Student: The target is a DUF669 domain-containing protein from Eggerthellaceae, possibly just one domain of it, and the binder is a 91-residue minibinder.

Target sequence: MKPINWTEVQESTGSTILEPGAYVCRITDVHDVPGKEYLWVVFDVIEGPNAGIYAKMGPDDEWKHRFAQSYKDTAKGMFKAFYTRIQESNPGFVWNGTDERQFIGKEIGLLFRKEYYTGNDGADKERTVVDYAICSQDVRSGNFKVREPNDRRDDKSVPFGEARPYVAPAPMTGAYSPNGQTMDYSDVPFM

Starting binder: SKRFGRIPDAMLADFRAKMMKAINNNASMQEAFMLMMDFDDQLEEAMKGDPNEEEAASVLGDFINEYYNAHTATGDKAKLKAIVDKFIAAV

In silico complex, binder last:
């Protein structure tokens, strides 16, 4: 067998799926989608056995570890709940009310749920999706409740994963919420 | 709609059906919010140019807040369904 430097070899792995639960995360990037009035909030896990689970993912895999946060007028109360959880999770941080880039590097708790769905190939599939944000200290103290799995395998009314997020910094692809009708909806945490 | 005559009854019935199905299927807050934002787009179009447009949006915003608070507190299905029906009755 030829000598191989295994320290330089990337392990070939399948998708890593988080178990349902709450995780202490850091926001790693934020993308504004102004035509749709929402943010893509990109995250990674920073505590526990899953710490860094998304750290080696490239731009094409961003959709696996992001969620949408709307700032439409009707959603401002929910947006305030979102940034309030960030302020609670980062003592001394006060958001200036305008610059979403201030969320980058901030800690937040995320509550995840199991979701069952039918893949584009007709196969039964599962994923773990973001439910909502909580204070990171509530994750550490166990002050949360994971809800029952969402079973969407019989849902034919909206091909939810057809708007598969293309990970692109370009604003024109940020209109993915118009439902470009892609056949792969498996990995959109929101939209 | 009883309060906002521009809102078609079929649009309200469709939204209610989607929300009730989502609640029965244990929808995440993210999924529920998607349904609400799709409805917000429909409401905005239906109310375009109506003098009550801002009031209708305010009623929707109050519903979204109430639903979010109930979902994050307990997620009790009966409570969530009551909040949806309260909204349908308010518009």
């Amino acid at each position: 067998m030829k000598p191989i430097n295994w320290t330089e070899v990337q392990e070939s792995t399948g998708s890593t799926i988080l178990e349902p639960g709450a995780y202490v995360c850091r926001i790693t990037d934020v993308h504004d989608v102004p035509g749709k009035e929402y943010l893509w909030v990109v995250f990674d896990v920073i505590e526990g056995p899953n710490a860094g689970i998304y750290a080696k993912m490239g731009p094409d895999d961003e959709w696996k570890h992001r969620f949408a946060q709307s700032y439409k007028d009707t959603a401002k109360g929910m947006f305030k709940a979102f940034y309030t959880r960030i302020q609670e999770s980062n003592p001394g941080f006060v958001w200036n009310g305008t610059d979403e880039r201030q969320f980058i590097g901030k800690e937040i708790g995320l509550l995840f749920r199991k979701e069952y769905y039918t893949g584009n190939d007709g196969a039964d599939k599962e994923r773990t999706v973001v439910d909502y944000a909580i204070c990171s200290q509530d994750v550490r103290s166990g002050n949360f409740k994971v809800r029952e799995p969402n079973d969407r395998r019989d849902d034919k009314s909206v091909p939810f994963g057809e708007a598969r997020p293309y990970v692109a910094p370009a604003p024109m692809t940020g209109a993915y919420s118009p439902n470009g009708q892609t056949m792969d909806y498996s990995d959109v945490p929101f939209m | 709609s009883k309060r906002f005559g521009r809102i078609p009854d079929a649009m309200l019935a469709d939204f209610r059906a989607k929300m009730m199905k989502a609640i029965n299927n244990n929808a995440s807050m993210q999924e529920a919010f998607m349904l609400m934002m799709d409805f917000d787009d429909q409401l905005e179009e239906a109310m375009k140019g109506d003098p009550n447009e801002e009031e209708a949006a305010s009623v929707l915003g109050d519903f979204i807040n109430e639903y979010y608070n109930a979902h994050t507190a307990t997620g009790d299905k009966a409570k969530l369904k009551a909040i949806v029906d309260k909204f349908i009755a308010a518009v």

What is the site like?

Tutor: It spans helix, strands and loops. The target offers nonpolar surface at M78, A81 and Y132, along with charged residues such as K72, R113, E115, D131, R152 and D155. The binder meets it mainly with helices 2 and 3 and the loop leading into helix 2. However plausible, all structures and binding effects here are computed, not measured.

Student: With the starting design as the running best, what does the binder mutation S28→K do?

Tutor: It is predicted to impair binding severely. In the binder's loop, S28 rests against target D131, whereas the mutant cannot be placed reliably. Lysine might seem a good partner for aspartate, but it may be too long for this spot, or be repelled by target R113.

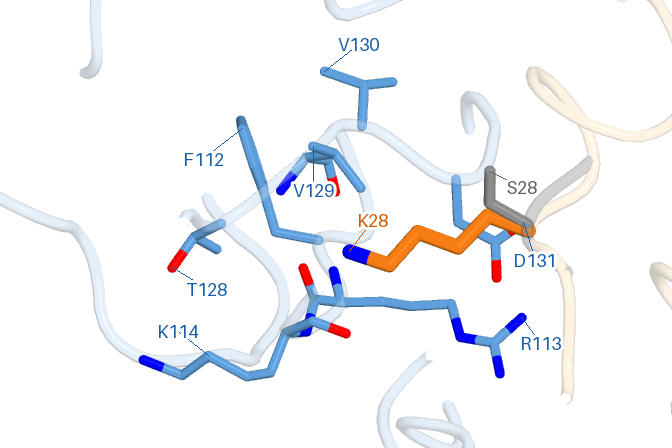
S28→K overlaid on the earlier pose near target R113 and D131, with the old side chain gray, the new one orange and target residues blue. Throughout, dashed lines are the polar contacts of just the one model drawn; a bond that most other predictions lack is treated as absent in the text.

Student: What about Q30→M with I64→G?

Tutor: That mutant is far inferior by the score. Q30 in binder helix 2 touches target F190, and I64 in helix 3 covers target T74 and M78. Afterwards the binding arrangement is uncertain. Glycine removes a nonpolar side chain and tends to destabilize helices, but either mutation could be responsible.

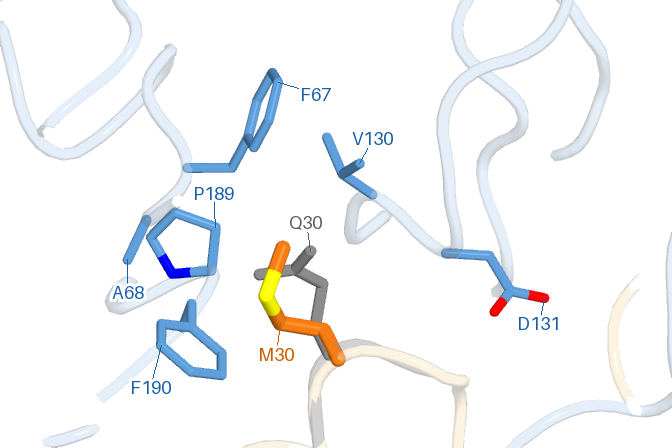
Q30→M overlaid on the earlier pose, with target F67, A68, V130 and F190.

Student: How does E31→K fare?

Tutor: By the score, it is much inferior. E31, in binder helix 2, forms a salt bridge with target R152 and a hydrogen bond with N150, despite the target's acidic E115 and D155 nearby. Lysine yields no dependable pose, suggesting that pairing with R152 matters more than relieving that acidic crowding.

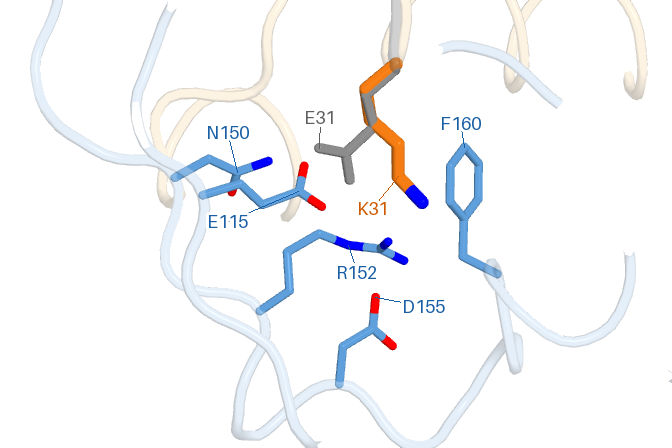
E31→K overlaid on the earlier pose, with target E115, N150, R152 and D155.

Student: And K21→L together with D40→S?

Tutor: The pair is predicted to impair binding greatly. In binder helix 1, K21 has a salt bridge to target D155, which leucine only grazes. In helix 2, serine keeps D40's hydrogen bond to target T74 but loses its salt bridge to K72. The binder shifts, bringing its M37 against target S70. Losing two charge pairs may explain the drop, though their shares are unknown.

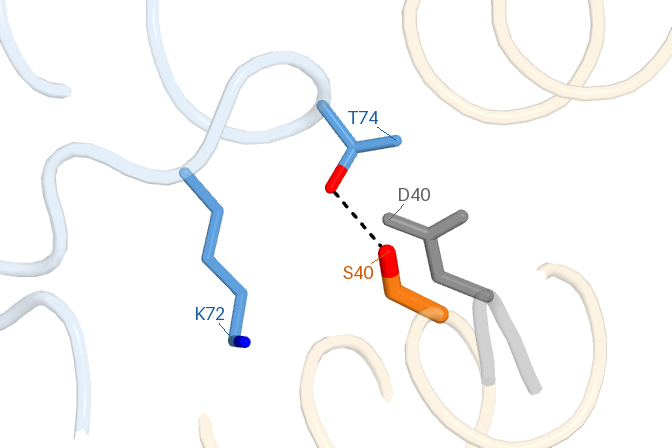
D40→S beside target K72 and T74.

Student: What happens with E31→I and H71→L?

Tutor: The result is far inferior by the score. H71, in binder helix 3, hydrogen-bonds to target D131 and leans on Y132, while binder E31 engages target N150 and R152. Neither replacement side chain can form hydrogen bonds, which may be why no trustworthy complex emerges.

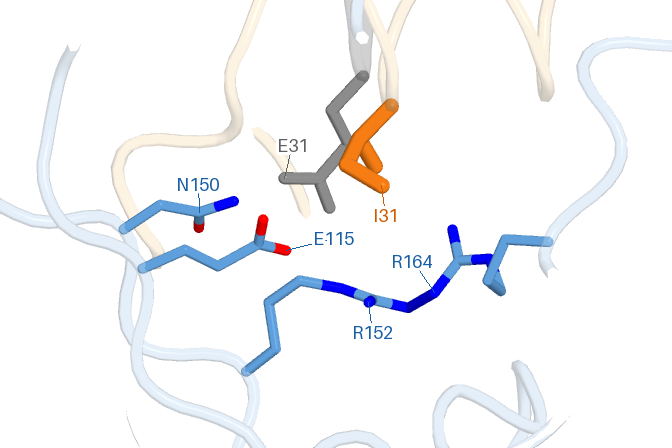
E31→I with target E115, N150, R152 and R164.

Student: How about Q30→R plus Y68→F?

Tutor: This is inferior by the score. The binder's R30 gains a salt bridge to target E115 but approaches the positive R127 and R152. In binder helix 3, F68 retains tyrosine's contacts with target M78 and A81. The pose moves, separating binder S28 from target D131 and binder M29 from target Y132. Repulsion and lost packing may outweigh the new bridge.

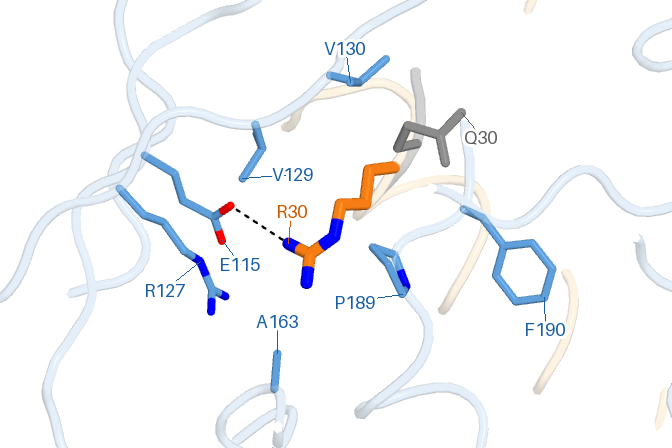
Q30→R with target E115, R127, P189 and F190.

Student: What do F33→L and L60→P do?

Tutor: They are predicted to impair binding sharply. F33 in binder helix 2 lies against target S70, A75 and M78, and L60 in helix 3 against target T74. The mutant's contacts are unresolved. Proline interrupts a helix's backbone hydrogen bonding, making it a suspect, but its effect is not isolated.

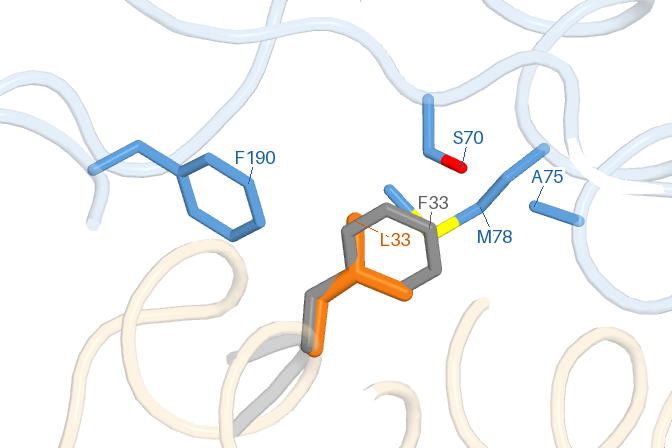
F33→L overlaid on the earlier pose, with target S70, A75 and M78.

Student: And M29→R combined with N65→F?

Tutor: By the score, that is far inferior. M29 in binder helix 2 nestles against target M78 and Y132, with a backbone hydrogen bond to D131. N65 in helix 3 only brushes target G77 and M78. The mutant has no convincing placement. A charge on that nonpolar patch could be costly, as could phenylalanine's bulk.

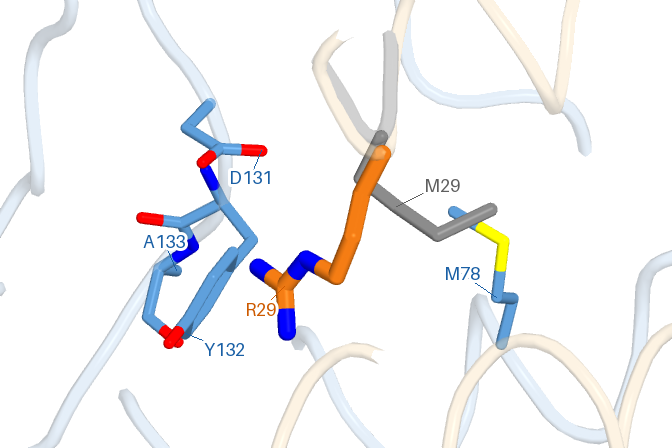
M29→R overlaid on the earlier pose, with target M78, D131 and Y132.

Student: What does Q30→K do alone?

Tutor: It is predicted to impair binding heavily. Glutamine's contact with target F190 gives way to an uncertain pose. Since arginine here comes close to target R127 and R152, positive charge may be unwelcome, though that is an inference.

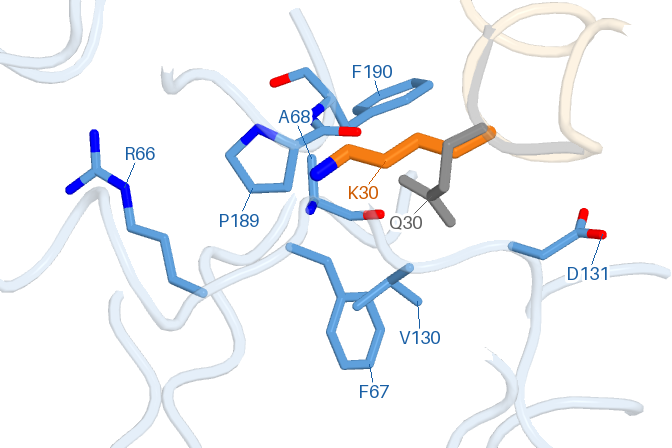
Q30→K overlaid on the earlier pose, with target R66, F67, V130 and F190.

Student: And N65→Q?

Tutor: It comes out far inferior by the score. Binder N65 hardly reaches target G77 and M78, and glutamine adds just one methylene group, yet the mutant cannot be positioned with confidence. The contacts do not explain this.

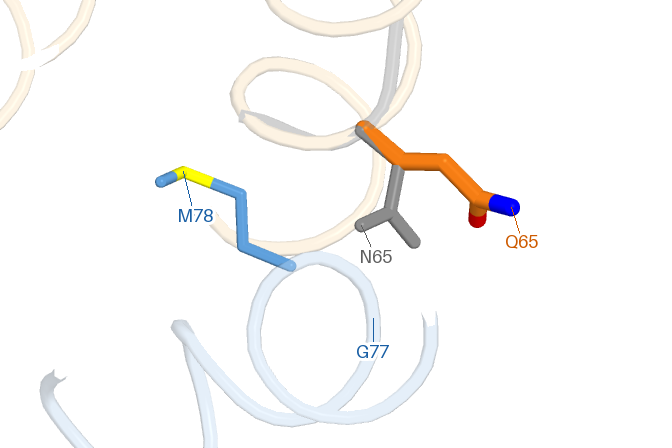
N65→Q overlaid on the earlier pose, with target G77 and M78.

Student: What comes of Y68→V?

Tutor: Binding is predicted to be badly impaired, so the starting design remains the running best. The binder's tyrosine ring covers target M78 and A81, and with valine no reliable pose appears. Valine is probably too short to span that surface, and its branching suits helices poorly.

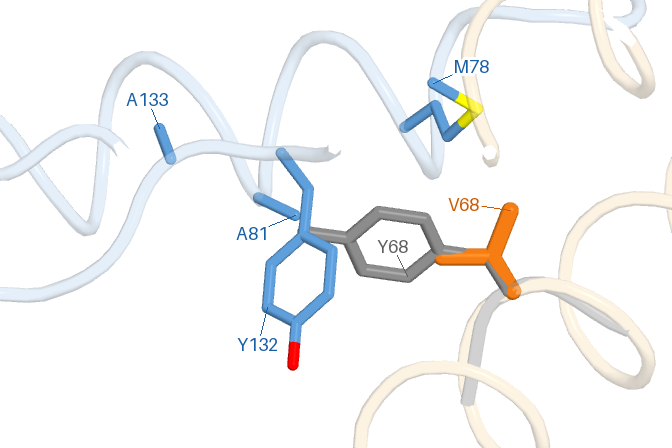
Y68→V overlaid on the earlier pose, with target M78, A81 and Y132.

Student: How about K18→R with E31→D?

Tutor: The pair is predicted to improve binding, and this mutant becomes the running best. In binder helix 1, K18 has no consistent partner, while arginine hydrogen-bonds to the backbone of target A163. The shorter D31 keeps the links to target N150 and R152 and stays near E115, but no longer crowds D155, perhaps easing repulsion.

Elsewhere, binder Q30 gains a hydrogen bond to the backbone of target A68, binder M37 meets target S70, and binder D40 loses its salt bridge to target K72. This comparison alone cannot divide the credit.

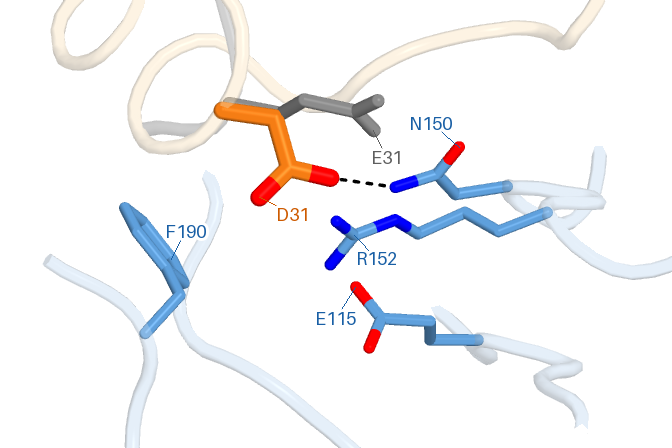
E31→D with target E115, N150 and R152.

Student: What does S28→T do on that background?

Tutor: It is superior by the score and is carried forward. Serine here touches target R113 and D131, and threonine also reaches N150. As the pose adjusts, binder K21 hydrogen-bonds to the backbone of target D154 and binder D31 settles against target R152, while binder M34 leaves target F190. One extra methyl group may fill space without lysine's length or charge.

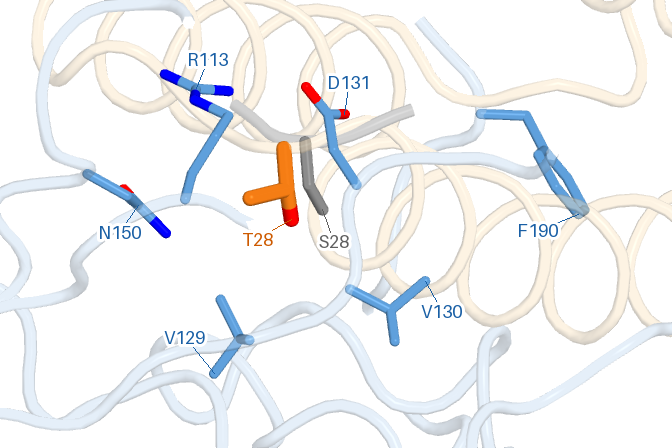
S28→T with target R113, D131 and N150.

Student: And F33→Q?

Tutor: This mutation is predicted to improve binding, giving a new running best. Glutamine keeps phenylalanine's contacts with target S70 and M78, gives up A75, and hydrogen-bonds to the backbones of target A68 and S70. The binder shifts, losing the packing of its M29 against target M78 and its D31 against target R152. The likely gain is that an amide satisfies backbone groups on the target strand, which a phenyl ring can only cover.

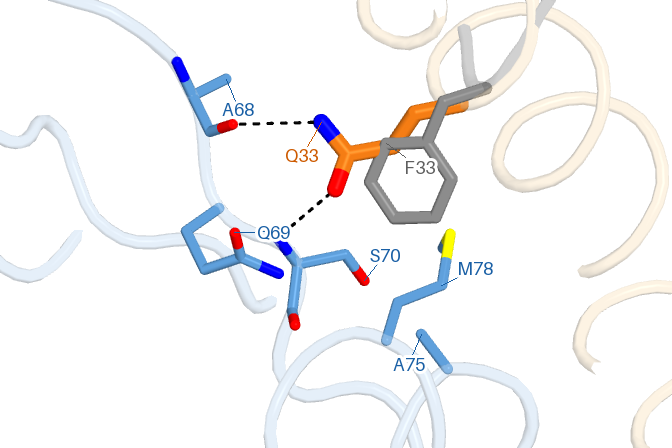
F33→Q with target A68, S70, A75 and M78.

Student: What about A22→V with D40→S?

Tutor: Predicted binding is essentially unchanged, and neither is kept. In binder helix 1, A22 has no regular contact, and valine merely skims target D155, S157 and V158. S40 retains the hydrogen bond to target T74 but loses packing against K72 and T74, while binder M36 gains contact with target M78. Aspartate's salt bridge is already absent, which may make serine tolerable here.

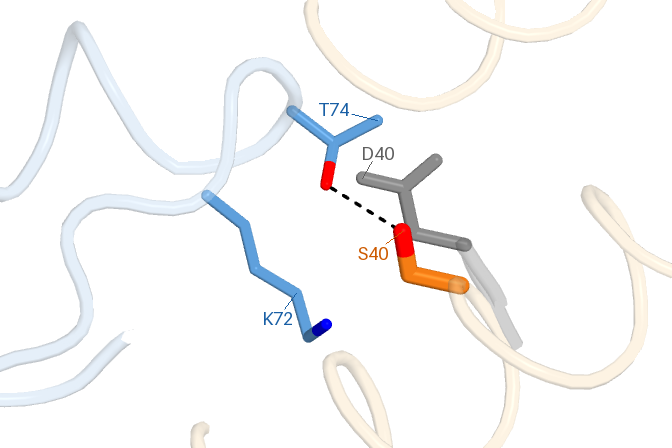
D40→S with target K72 and T74.

Student: How do M29→R and M37→E fare?

Tutor: Together they are far inferior by the score. Binder M29 makes a backbone hydrogen bond to target D131, and M37, also in helix 2, lies across target S70, K72 and A75. No credible pose shows glutamate pairing with K72. Burying either new charge may be costly, but the two effects cannot be separated.

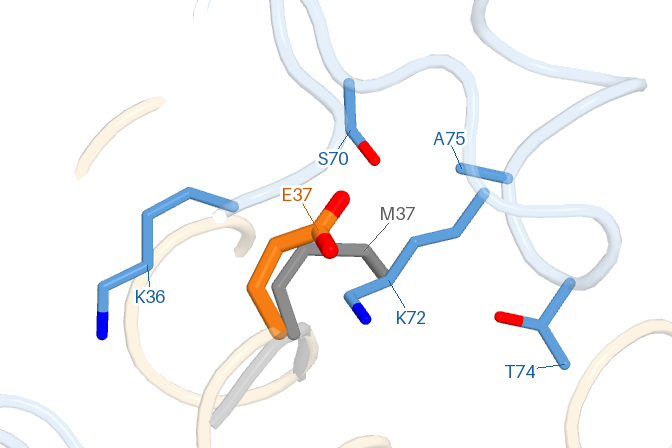
M37→E overlaid on the earlier pose, with target S70, K72 and A75.

Student: What happens with T28→N?

Tutor: It is about level by the score, so threonine stays. Asparagine still touches target D131 but trades packing against R113 for a hydrogen bond to the backbone of V130. With the shifted pose, binder A27 loses its backbone hydrogen bond to target R113, binder M34 meets target F160, and binder D38 forms a salt bridge with target R164. Gains and losses seem to cancel.

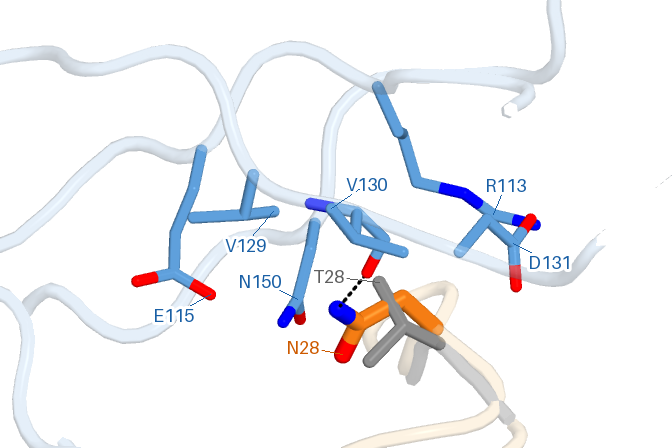
T28→N with target R113, V130 and D131.

Student: And R18→K?

Tutor: The reversal makes little difference to predicted binding and is not adopted. Binder R18 now only grazes target S157 and V158, and lysine finds no lasting partner. The pose shifts, with binder M34 touching target Y185 and binder E44 pairing with target K72. This suggests that E31→D drove the earlier gain, although the background has since changed.

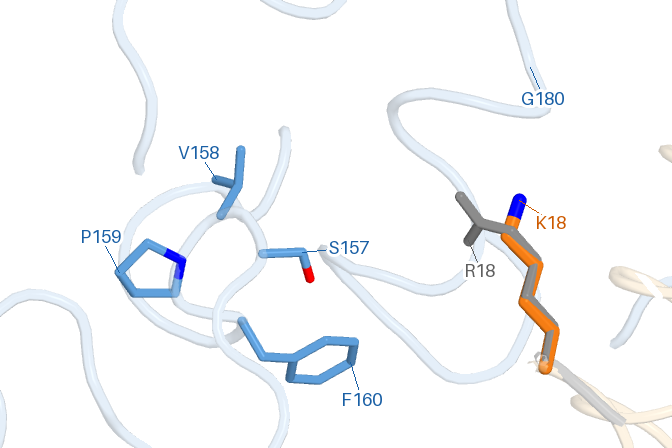
R18→K with target S157, V158 and F160.

Student: Which design is best overall?

Tutor: The one carrying K18→R, S28→T, E31→D and F33→Q. It is far superior to the start by the score, and its interface is predicted with confidence.

Final binder: SKRFGRIPDAMLADFRARMMKAINNNATMQDAQMLMMDFDDQLEEAMKGDPNEEEAASVLGDFINEYYNAHTATGDKAKLKAIVDKFIAAV

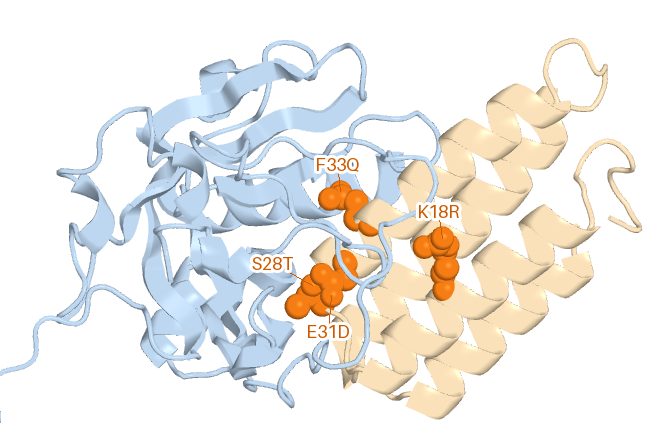
The whole final complex, with the target pale blue, the binder pale orange and side chains that differ from the start as orange spheres.

Student: So what does this target want from a binder?

Tutor: The predictions favor compact or polar side chains around the start of binder helix 2. That means threonine or asparagine at 28, neutral glutamine at 30, an acid at 31 (probably best as aspartate) facing target N150, and glutamine at 33 to bond with the target's strand backbone.

They also favor keeping the binder's M29, M37, L60, I64 and an aromatic ring at 68, most of which cover the target's surface from T74 to A81. Binder K21, D41 and H71 supply polar links to target D155, K72 and D131, respectively. Apart from Y68, the evidence for these comes from contacts or paired mutations, so it is less direct.

Binder position 18 looks tolerant, and perhaps 22 and 40 too. The predictions argue against positive charge at 28 through 31, glycine or proline in helix 3, and larger replacements for N65.